# Mutating a minibinder against urease subunit gamma

The target is urease subunit gamma: MVAERRKARGVKLNYPEAIALISMEIIEGARDGKTVAELMSYGRTLLTRDDVMEGIAEMIPDVQVEATFPDGTKLVTVHDPIV

The starting binder is: GFEAEGFTEEEMKIIKKLMKKLVKILKKNEDNLPLFKKLRKIAAKYLGLSKDEISIIVNKIYEDGELAEIHVFVLYNDGTLIHGWWDKAEDENQ

Predicted complex (target, then binder):
Amino acid sequence: MVAERRKARGVKLNYPEAIALISMEIIEGARDGKTVAELMSYGRTLLTRDDVMEGIAEMIPDVQVEATFPDGTKLVTVHDPIV
Amino acid sequence: GFEAEGFTEEEMKIIKKLMKKLVKILKKNEDNLPLFKKLRKIAAKYLGLSKDEISIIVNKIYEDGELAEIHVFVLYNDGTLIHGWWDKAEDENQ
């Protein structure tokens, strides 16, 4: 994913890139069997303010993703994901 | 508004229509699992995809307890991203 490559190279992410990176990790984590609680905590470890362009953290008060877990589909909400 | 990259003119016409519809639904409804399942089903139908090929992501922004912006994303399994949004400025222009 473009956002993952940009972060790896130290390029600051824009708004859709930040959303995509966080969301993909939540979706993949759910498929891997992480719990909702684990994903809510994990989702706050992915990006810092230094990883994103100025103002992006404030534009993302939460991220809501429908994710498929081994036991069914659930809605995952990660509050204040960019620390 | 909406944004997508790597689509034909014909596909962009469909995407514009889809993202407007998703935003309209999100504006009138509270976020819950049945709503997200509905949004994903609608998006899959418009795009000619199965539900398992895409994911729906939503970000709502509130100002003083009042809904100010809605951002909806349709994310393909390969990382392709479609972004649609609404904000108060769009309502003032309508």

Every structure and binding outcome here is a computed prediction, and none has been measured.

## 1. S55A/F73R/L81F

On the binder's strands, Ser55 grazes target Ile27, Phe73 rests against target Tyr15, Pro16 and Ile19, and Leu81 meets target Pro16. Would S55A/F73R/L81F make a stronger or a weaker candidate?

Result: Much weaker, the prediction says. No reliable bound arrangement emerges. Charged arginine may suit that largely nonpolar patch poorly, though any of the mutations could contribute. The starting binder remains the current lead.

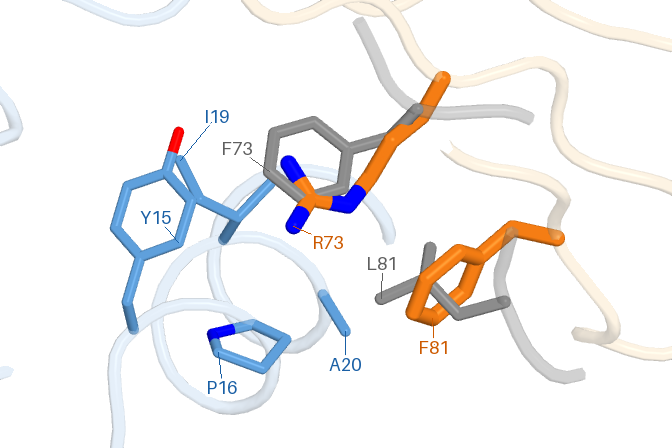
F73R and L81F near target Tyr15, Pro16, Ile19 and Ala20, with old side chains gray, new ones orange and target residues blue. In every panel, a dashed line is a polar contact in that particular model; some don't hold up in repeat predictions, and the text doesn't count them.

## 2. R40F

Arg40, on the binder's second helix, forms a salt bridge with target Glu66. Is there any binding benefit from R40F?

Result: None. It is a large predicted liability, and the binder's placement becomes uncertain. Phenylalanine cannot pair with a carboxylate, so the missing charge is the likely cause.

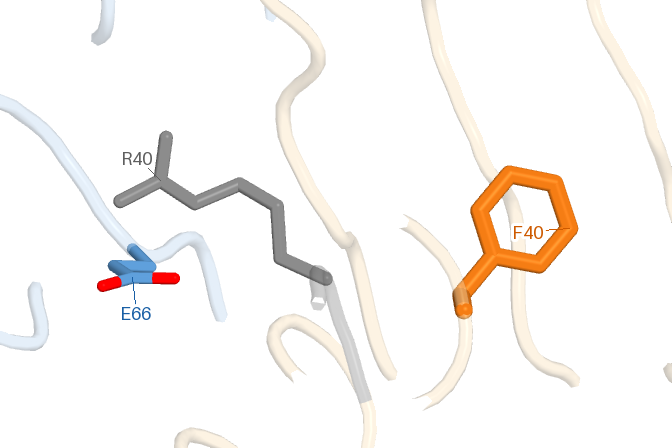
R40F beside target Glu66, with the variant laid onto the earlier design's pose.

## 3. L75T

Binder Leu75, on the third strand, leans on target Met24. Imagine the current lead with only L75T changed. How would its affinity compare?

Result: Lower predicted affinity. Threonine only brushes target Met24 and Ile27. Binder Lys37 and Ile56 gain backbone hydrogen bonds with target Glu66, but binder Leu81 leaves target Pro16. The shorter, more polar side chain probably covers the methionine less well.

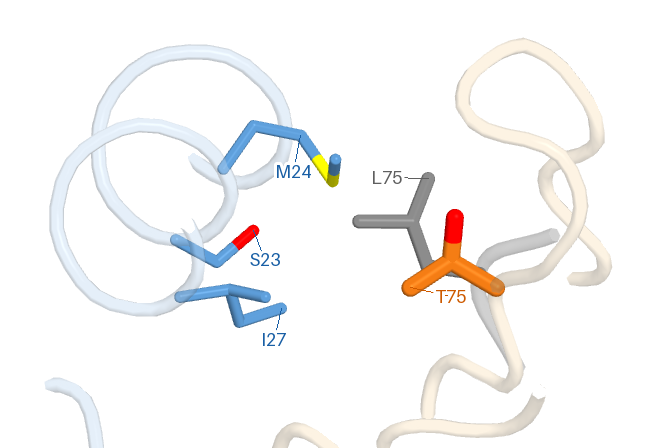
L75T with target Ser23, Met24 and Ile27.

## 4. L33F/N59G/L75R

Binder Leu33, on the second helix, touches target Glu66, Thr73 and Lys74. Binder Asn59, on the second strand, hydrogen-bonds to target Tyr15 and the Met59 backbone, while binder Leu75 meets target Met24. Is L33F/N59G/L75R stronger or weaker?

Result: Weaker in the model, with no dependable pose. Glycine gives up side-chain hydrogen bonding, arginine brings charge to a greasy contact and phenylalanine adds bulk. Their effects cannot be separated.

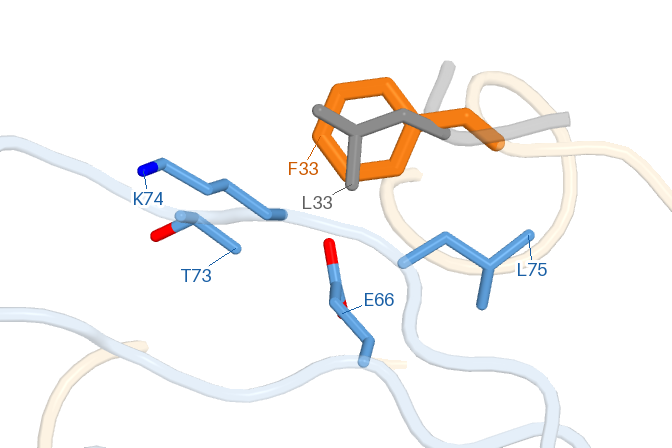
L33F near target Glu66, Thr73, Lys74 and Leu75.

## 5. N32G/H71I/L81F

Binder Asn32, in a loop, skims target Leu75. On the binder's strands, His71 lies against target Tyr15 and Leu81 against target Pro16. Does N32G/H71I/L81F help binding?

Result: No, it is predicted to hurt. Gly32 and Ile71 keep their predecessors' partners and Phe81 adds target Ala20, but binder His83 loses target Tyr15. The fit around that tyrosine may suffer, though no single mutation can be blamed.

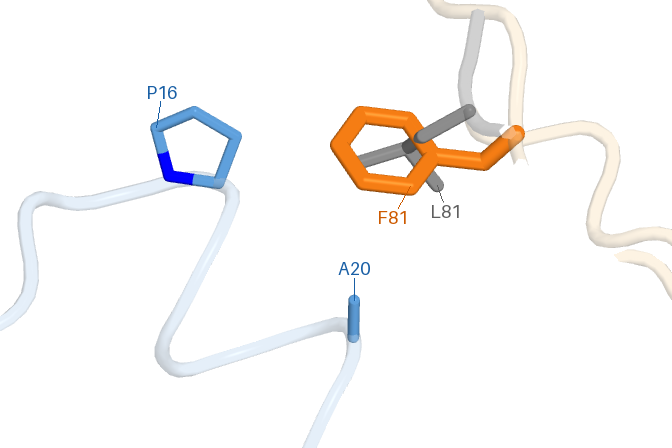
L81F with target Pro16 and Ala20.

## 6. E5K

Binder Glu5 sits in a loop with no lasting target contact. Suppose E5K is the only change. What happens to affinity?

Result: The predicted affinity is roughly unchanged. Lysine also stays clear of the target, which probably explains why reversing the charge matters little. The current lead stands.

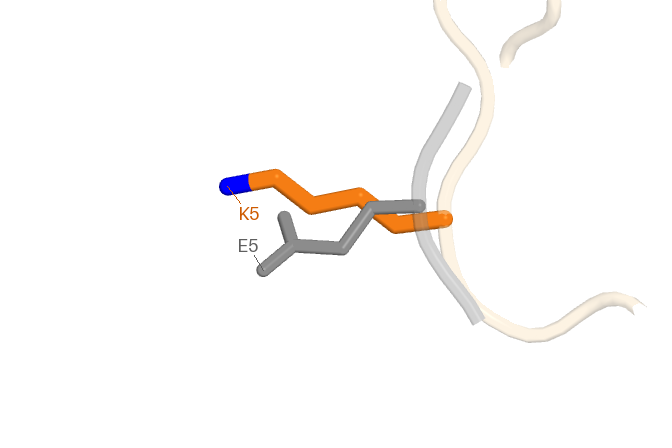
E5K, with no target residue close enough to draw.

## 7. F36Y/R40Y/N59F

Binder Phe36, on the second helix, contacts target Gln64, Glu66 and Leu75. Binder Arg40 pairs with target Glu66, and binder Asn59 hydrogen-bonds to target Tyr15 and Met59. Would F36Y/R40Y/N59F be a stronger or a weaker candidate?

Result: Far weaker, by prediction. The model cannot place the binder with confidence. Losing Arg40 may be enough, as R40F suggests, although Phe59 also lacks asparagine's hydrogen-bonding groups.

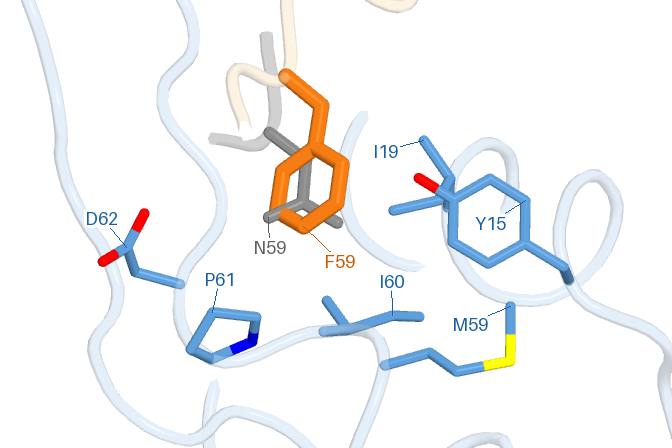
N59F near target Tyr15, Ile19, Met59, Ile60, Pro61 and Asp62.

## 8. K60Q/I61L/F73V

On the binder's second strand, Lys60 grazes target Pro61 and Ile61 touches target Met59. Binder Phe73 covers target Tyr15, Pro16 and Ile19. Any binding benefit from K60Q/I61L/F73V?

Result: Yes, a predicted benefit, and this design becomes the current lead. Gln60 has no lasting contact, Leu61 reaches target Met59 and Pro61, and Val73 keeps the ring's partners.

Binder Lys37 gains a salt bridge to target Glu66, and binder Asn59 now nestles against target Tyr15 and hydrogen-bonds to the Asp62 backbone. Binder Asp31 lets go of target Gln64, and binder Leu33 of target Thr73 and Lys74. The smaller valine may let the binder settle differently, but this design does not isolate it.

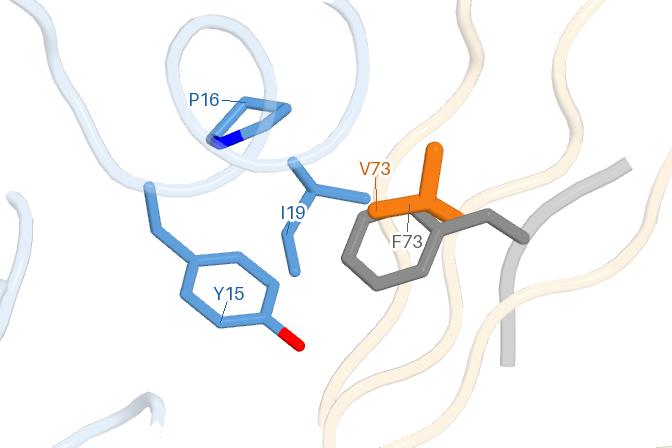
F73V with target Tyr15, Pro16 and Ile19.

## 9. F36I

Binder Phe36 now rests against target Gln64 and Leu75. Picture the current lead with F36I alone. How does its affinity compare?

Result: Higher predicted affinity, so F36I is carried forward. Isoleucine makes only glancing contact with those residues, but binder Asp31 gains a hydrogen bond to target Gln64 and binder Lys37 presses against target Glu66. Removing the ring plausibly gives these polar neighbors room.

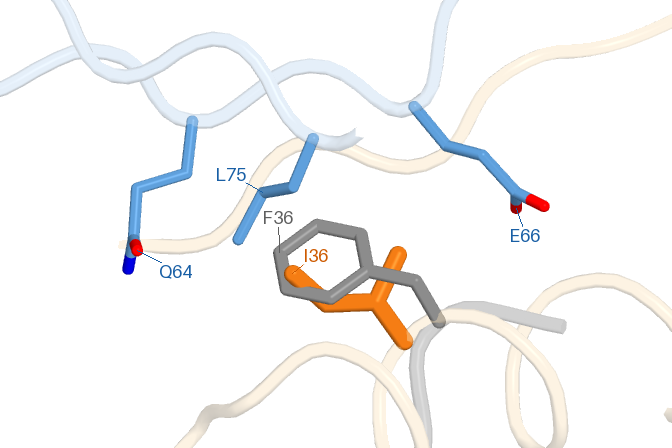
F36I with target Gln64, Glu66 and Leu75.

## 10. R40L

Binder Arg40 still forms its salt bridge with target Glu66. Would R40L make the candidate stronger or weaker?

Result: Much weaker, the model suggests. Leucine holds no contact with the target. Binder Asp31 also loses its bond to target Gln64, and binder Leu33 and Lys37 lose packing against target Leu75 and Glu66, respectively. Aromatic and aliphatic replacements both fare badly, pointing to a need for arginine's charge and reach.

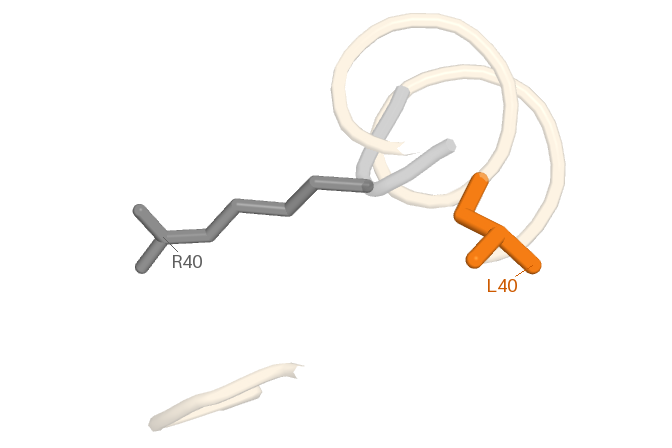
R40L, with the old binder laid onto the new pose and no target residue close enough to draw.

## 11. K37R

Binder Lys37, on the second helix, lies against target Glu66 and forms a salt bridge with it. Does K37R bring any benefit?

Result: None. The predicted penalty is large. Arginine keeps both interactions, while binder Asp31 loses its hydrogen bond to target Gln64. The broader guanidinium group might fit awkwardly near binder Arg40, but the contacts do not explain a drop this big.

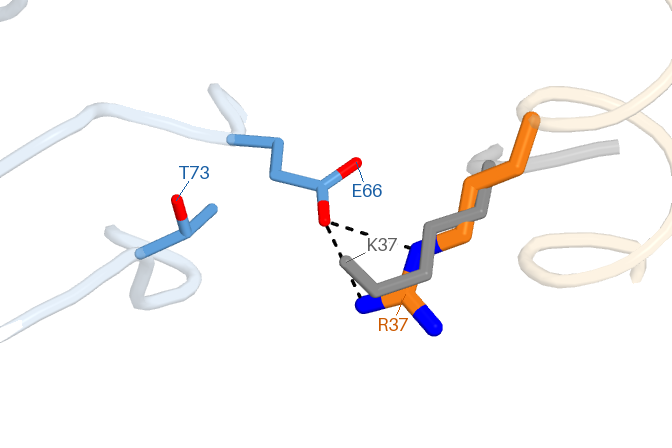
K37R with target Glu66 and Thr73.

## 12. L33I/L61K/H83Y

Binder Leu33 touches target Glu66 and Leu75, and binder Leu61 touches target Met59 and Pro61. Binder His83, on the fourth strand, meets target Tyr15 and Pro16. How would affinity compare with L33I/L61K/H83Y?

Result: Comparable, in the prediction, and the current lead stays. Ile33 keeps only target Leu75, Lys61 loses contact and Tyr83 retains histidine's partners. The Asp31 bond to target Gln64 and the Lys37 packing against target Glu66 also disappear. Either these contacts are dispensable or the mutations offset one another.

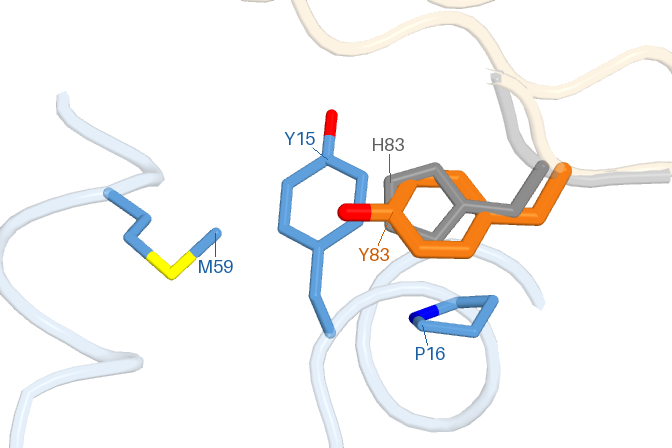
H83Y with target Tyr15, Pro16 and Met59.

## 13. G79Q

Binder Gly79, on the fourth strand, just brushes target Met24. Is G79Q a stronger or a weaker candidate?

Result: Far weaker, as modelled. Glutamine finds no lasting partner, binder Leu81 leaves target Pro16, and binder Asp31 loses its bond to target Gln64. The site may lack room for a side chain, or may need a backbone shape that glycine adopts most easily.

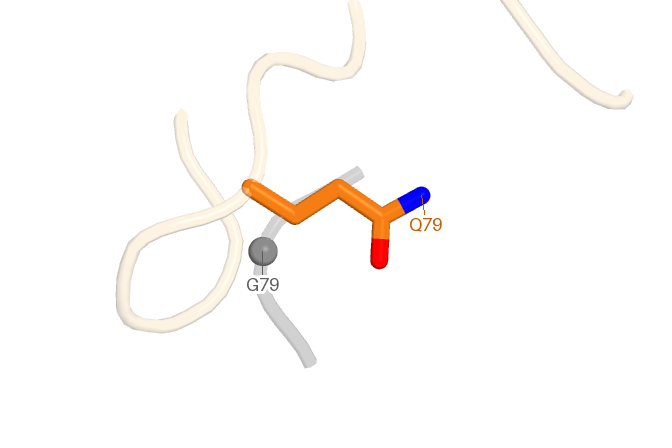
G79Q, with the old binder laid onto the new pose and no target residue near enough to show.

## 14. I57Y

Binder Ile57, on the second strand, sits against target Ile19 and Ser23. Is anything gained from I57Y?

Result: No, it is a large predicted liability. Tyrosine contacts target Tyr15, Ile19 and Val63 and hydrogen-bonds to the Asp62 backbone. Binder Asn59 switches from that backbone to target Met59's, and binder Asp31 loses its bond to target Gln64. The big ring seems to displace its neighbor, so new contacts need not mean a better fit.

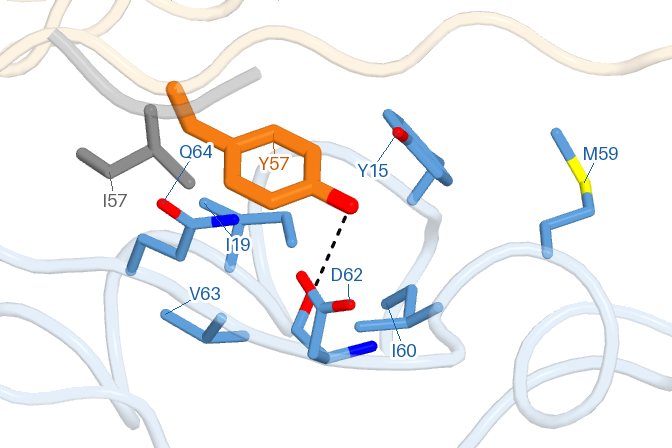
I57Y with target Tyr15, Ile19, Met59, Ile60, Asp62, Val63 and Gln64.

## 15. H71S

Binder His71, on the third strand, touches target Tyr15 and Met59. Imagine H71S on its own. Where does affinity go?

Result: Predicted affinity falls. Serine keeps target Tyr15 but loses Met59, probably because it is too short to span them. The earlier design containing H71I also fell behind, so histidine's flat ring may suit this spot.

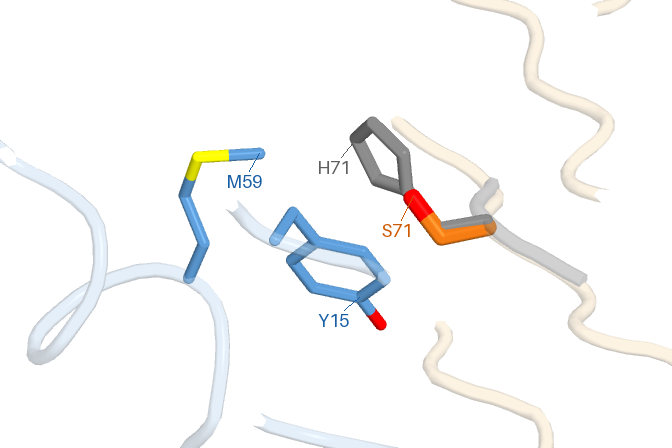
H71S with target Tyr15 and Met59.

## 16. V73F

Binder Val73 contacts target Tyr15, Pro16 and Ile19. Would V73F, which restores the starting residue, be stronger or weaker?

Result: Much weaker, by prediction. Phenylalanine touches the same residues, but binder Asn59 shifts its backbone bond from target Asp62 to Met59. Binder His71 loses target Met59, and binder Asp31 its bond to target Gln64. This isolates valine's value in the current lead, and suggests that the ring crowds the surrounding contacts.

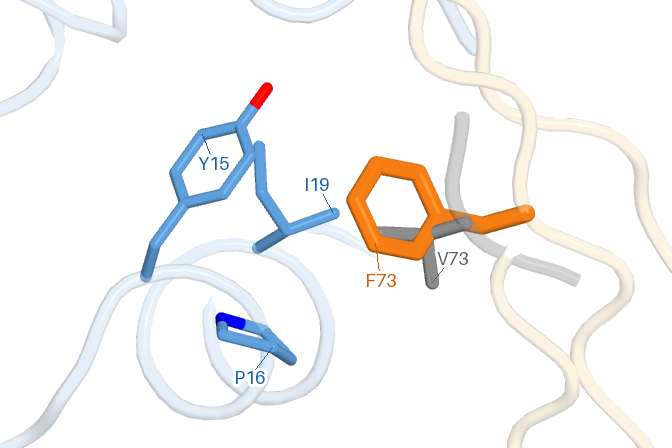
V73F with target Tyr15, Pro16 and Ile19.

## 17. N59R/V73F/H83Y

Binder Asn59 lies against target Tyr15 and hydrogen-bonds to it and to the Asp62 backbone. Binder Val73 and His83 both touch target Tyr15 and Pro16, with Val73 also reaching Ile19. Any benefit from N59R/V73F/H83Y?

Result: None. Binding is predicted to weaken. Arg59 hydrogen-bonds to target Tyr15 and the Met59 backbone, while Phe73 and Tyr83 keep the old partners. Binder His71 gains a bond to target Tyr15 and binder Ile36 reaches target Glu66, but binder Lys37 loses Glu66 and binder Asp31 its bond to target Gln64. The drop is milder than with V73F alone, so the other mutations may partly compensate.

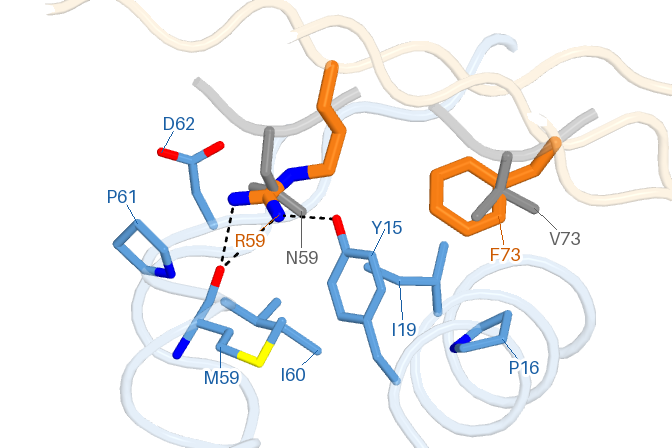
N59R and V73F with target Tyr15, Pro16, Ile19, Met59, Ile60, Pro61 and Asp62.

## 18. D78S

Binder Asp78 lies in a loop and makes no sustained target contact. With only D78S changed, how would affinity compare?

Result: Lower, according to the model. Serine makes no contact either, so the interface offers no explanation. Aspartate may help shape the turn leading into binder Gly79.

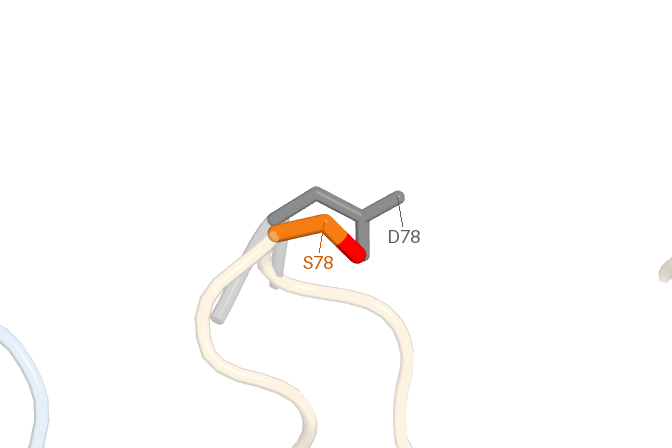
D78S, with no target residue close enough to draw.

## 19. L75E

Binder Leu75 now rests on target Ala20 and Met24. Would L75E give a stronger or a weaker candidate?

Result: A far weaker one is predicted, with no trustworthy pose. Burying a carboxylate against these nonpolar residues is probably costly. The setbacks with threonine, and with arginine among other mutations, fit the same preference for a hydrophobic side chain.

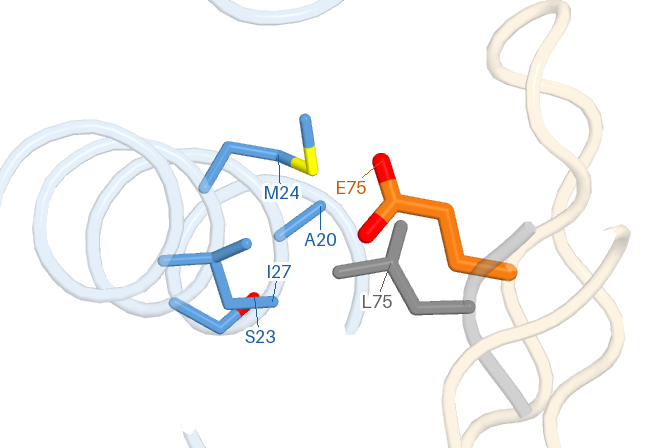
L75E near target Ala20, Ser23, Met24 and Ile27.

## What this target wants from a binder

The best design is the ninth, carrying F36I/K60Q/I61L/F73V. It is predicted to bind far better than the starting binder, with a confidently modelled interface.

Its sequence is: GFEAEGFTEEEMKIIKKLMKKLVKILKKNEDNLPLIKKLRKIAAKYLGLSKDEISIIVNQLYEDGELAEIHVVVLYNDGTLIHGWWDKAEDENQ

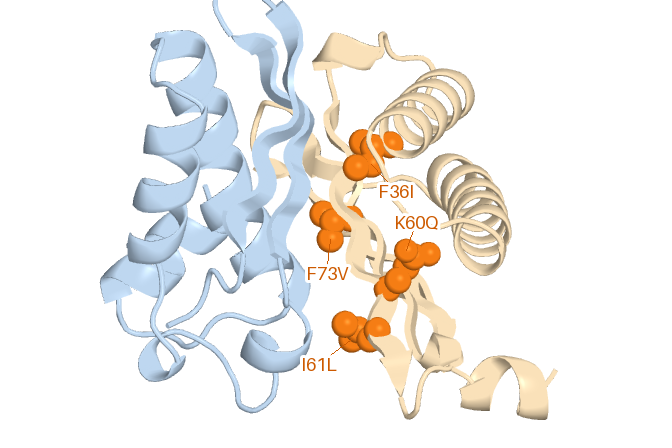
The final complex, with the target pale blue, the binder pale orange and side chains that differ from the start as orange spheres.

Against the target's helical face, from Tyr15 to Met24, the predictions favor modestly sized hydrophobic side chains on the binder's strands: Ile57, Val73, Leu75 and Leu81. Around target Tyr15 they favor keeping binder His71 and the hydrogen-bonding Asn59, though the latter is only ever changed in combination. Binder His83 and Leu61 also touch this region but appear more flexible in what they accept.

At target Glu66, the predictions favor positive charge, specifically arginine at binder position 40 and lysine at 37. Between binder Leu33 and that pair, isoleucine does better than phenylalanine at 36, apparently leaving binder Asp31 room to bond with target Gln64.

They argue against aromatic bulk at binder positions 57 and 73, polar or charged groups at 75, and removing the charge at 40. They also favor leaving binder Asp78 and Gly79 alone, even though these residues make little or no contact with the target.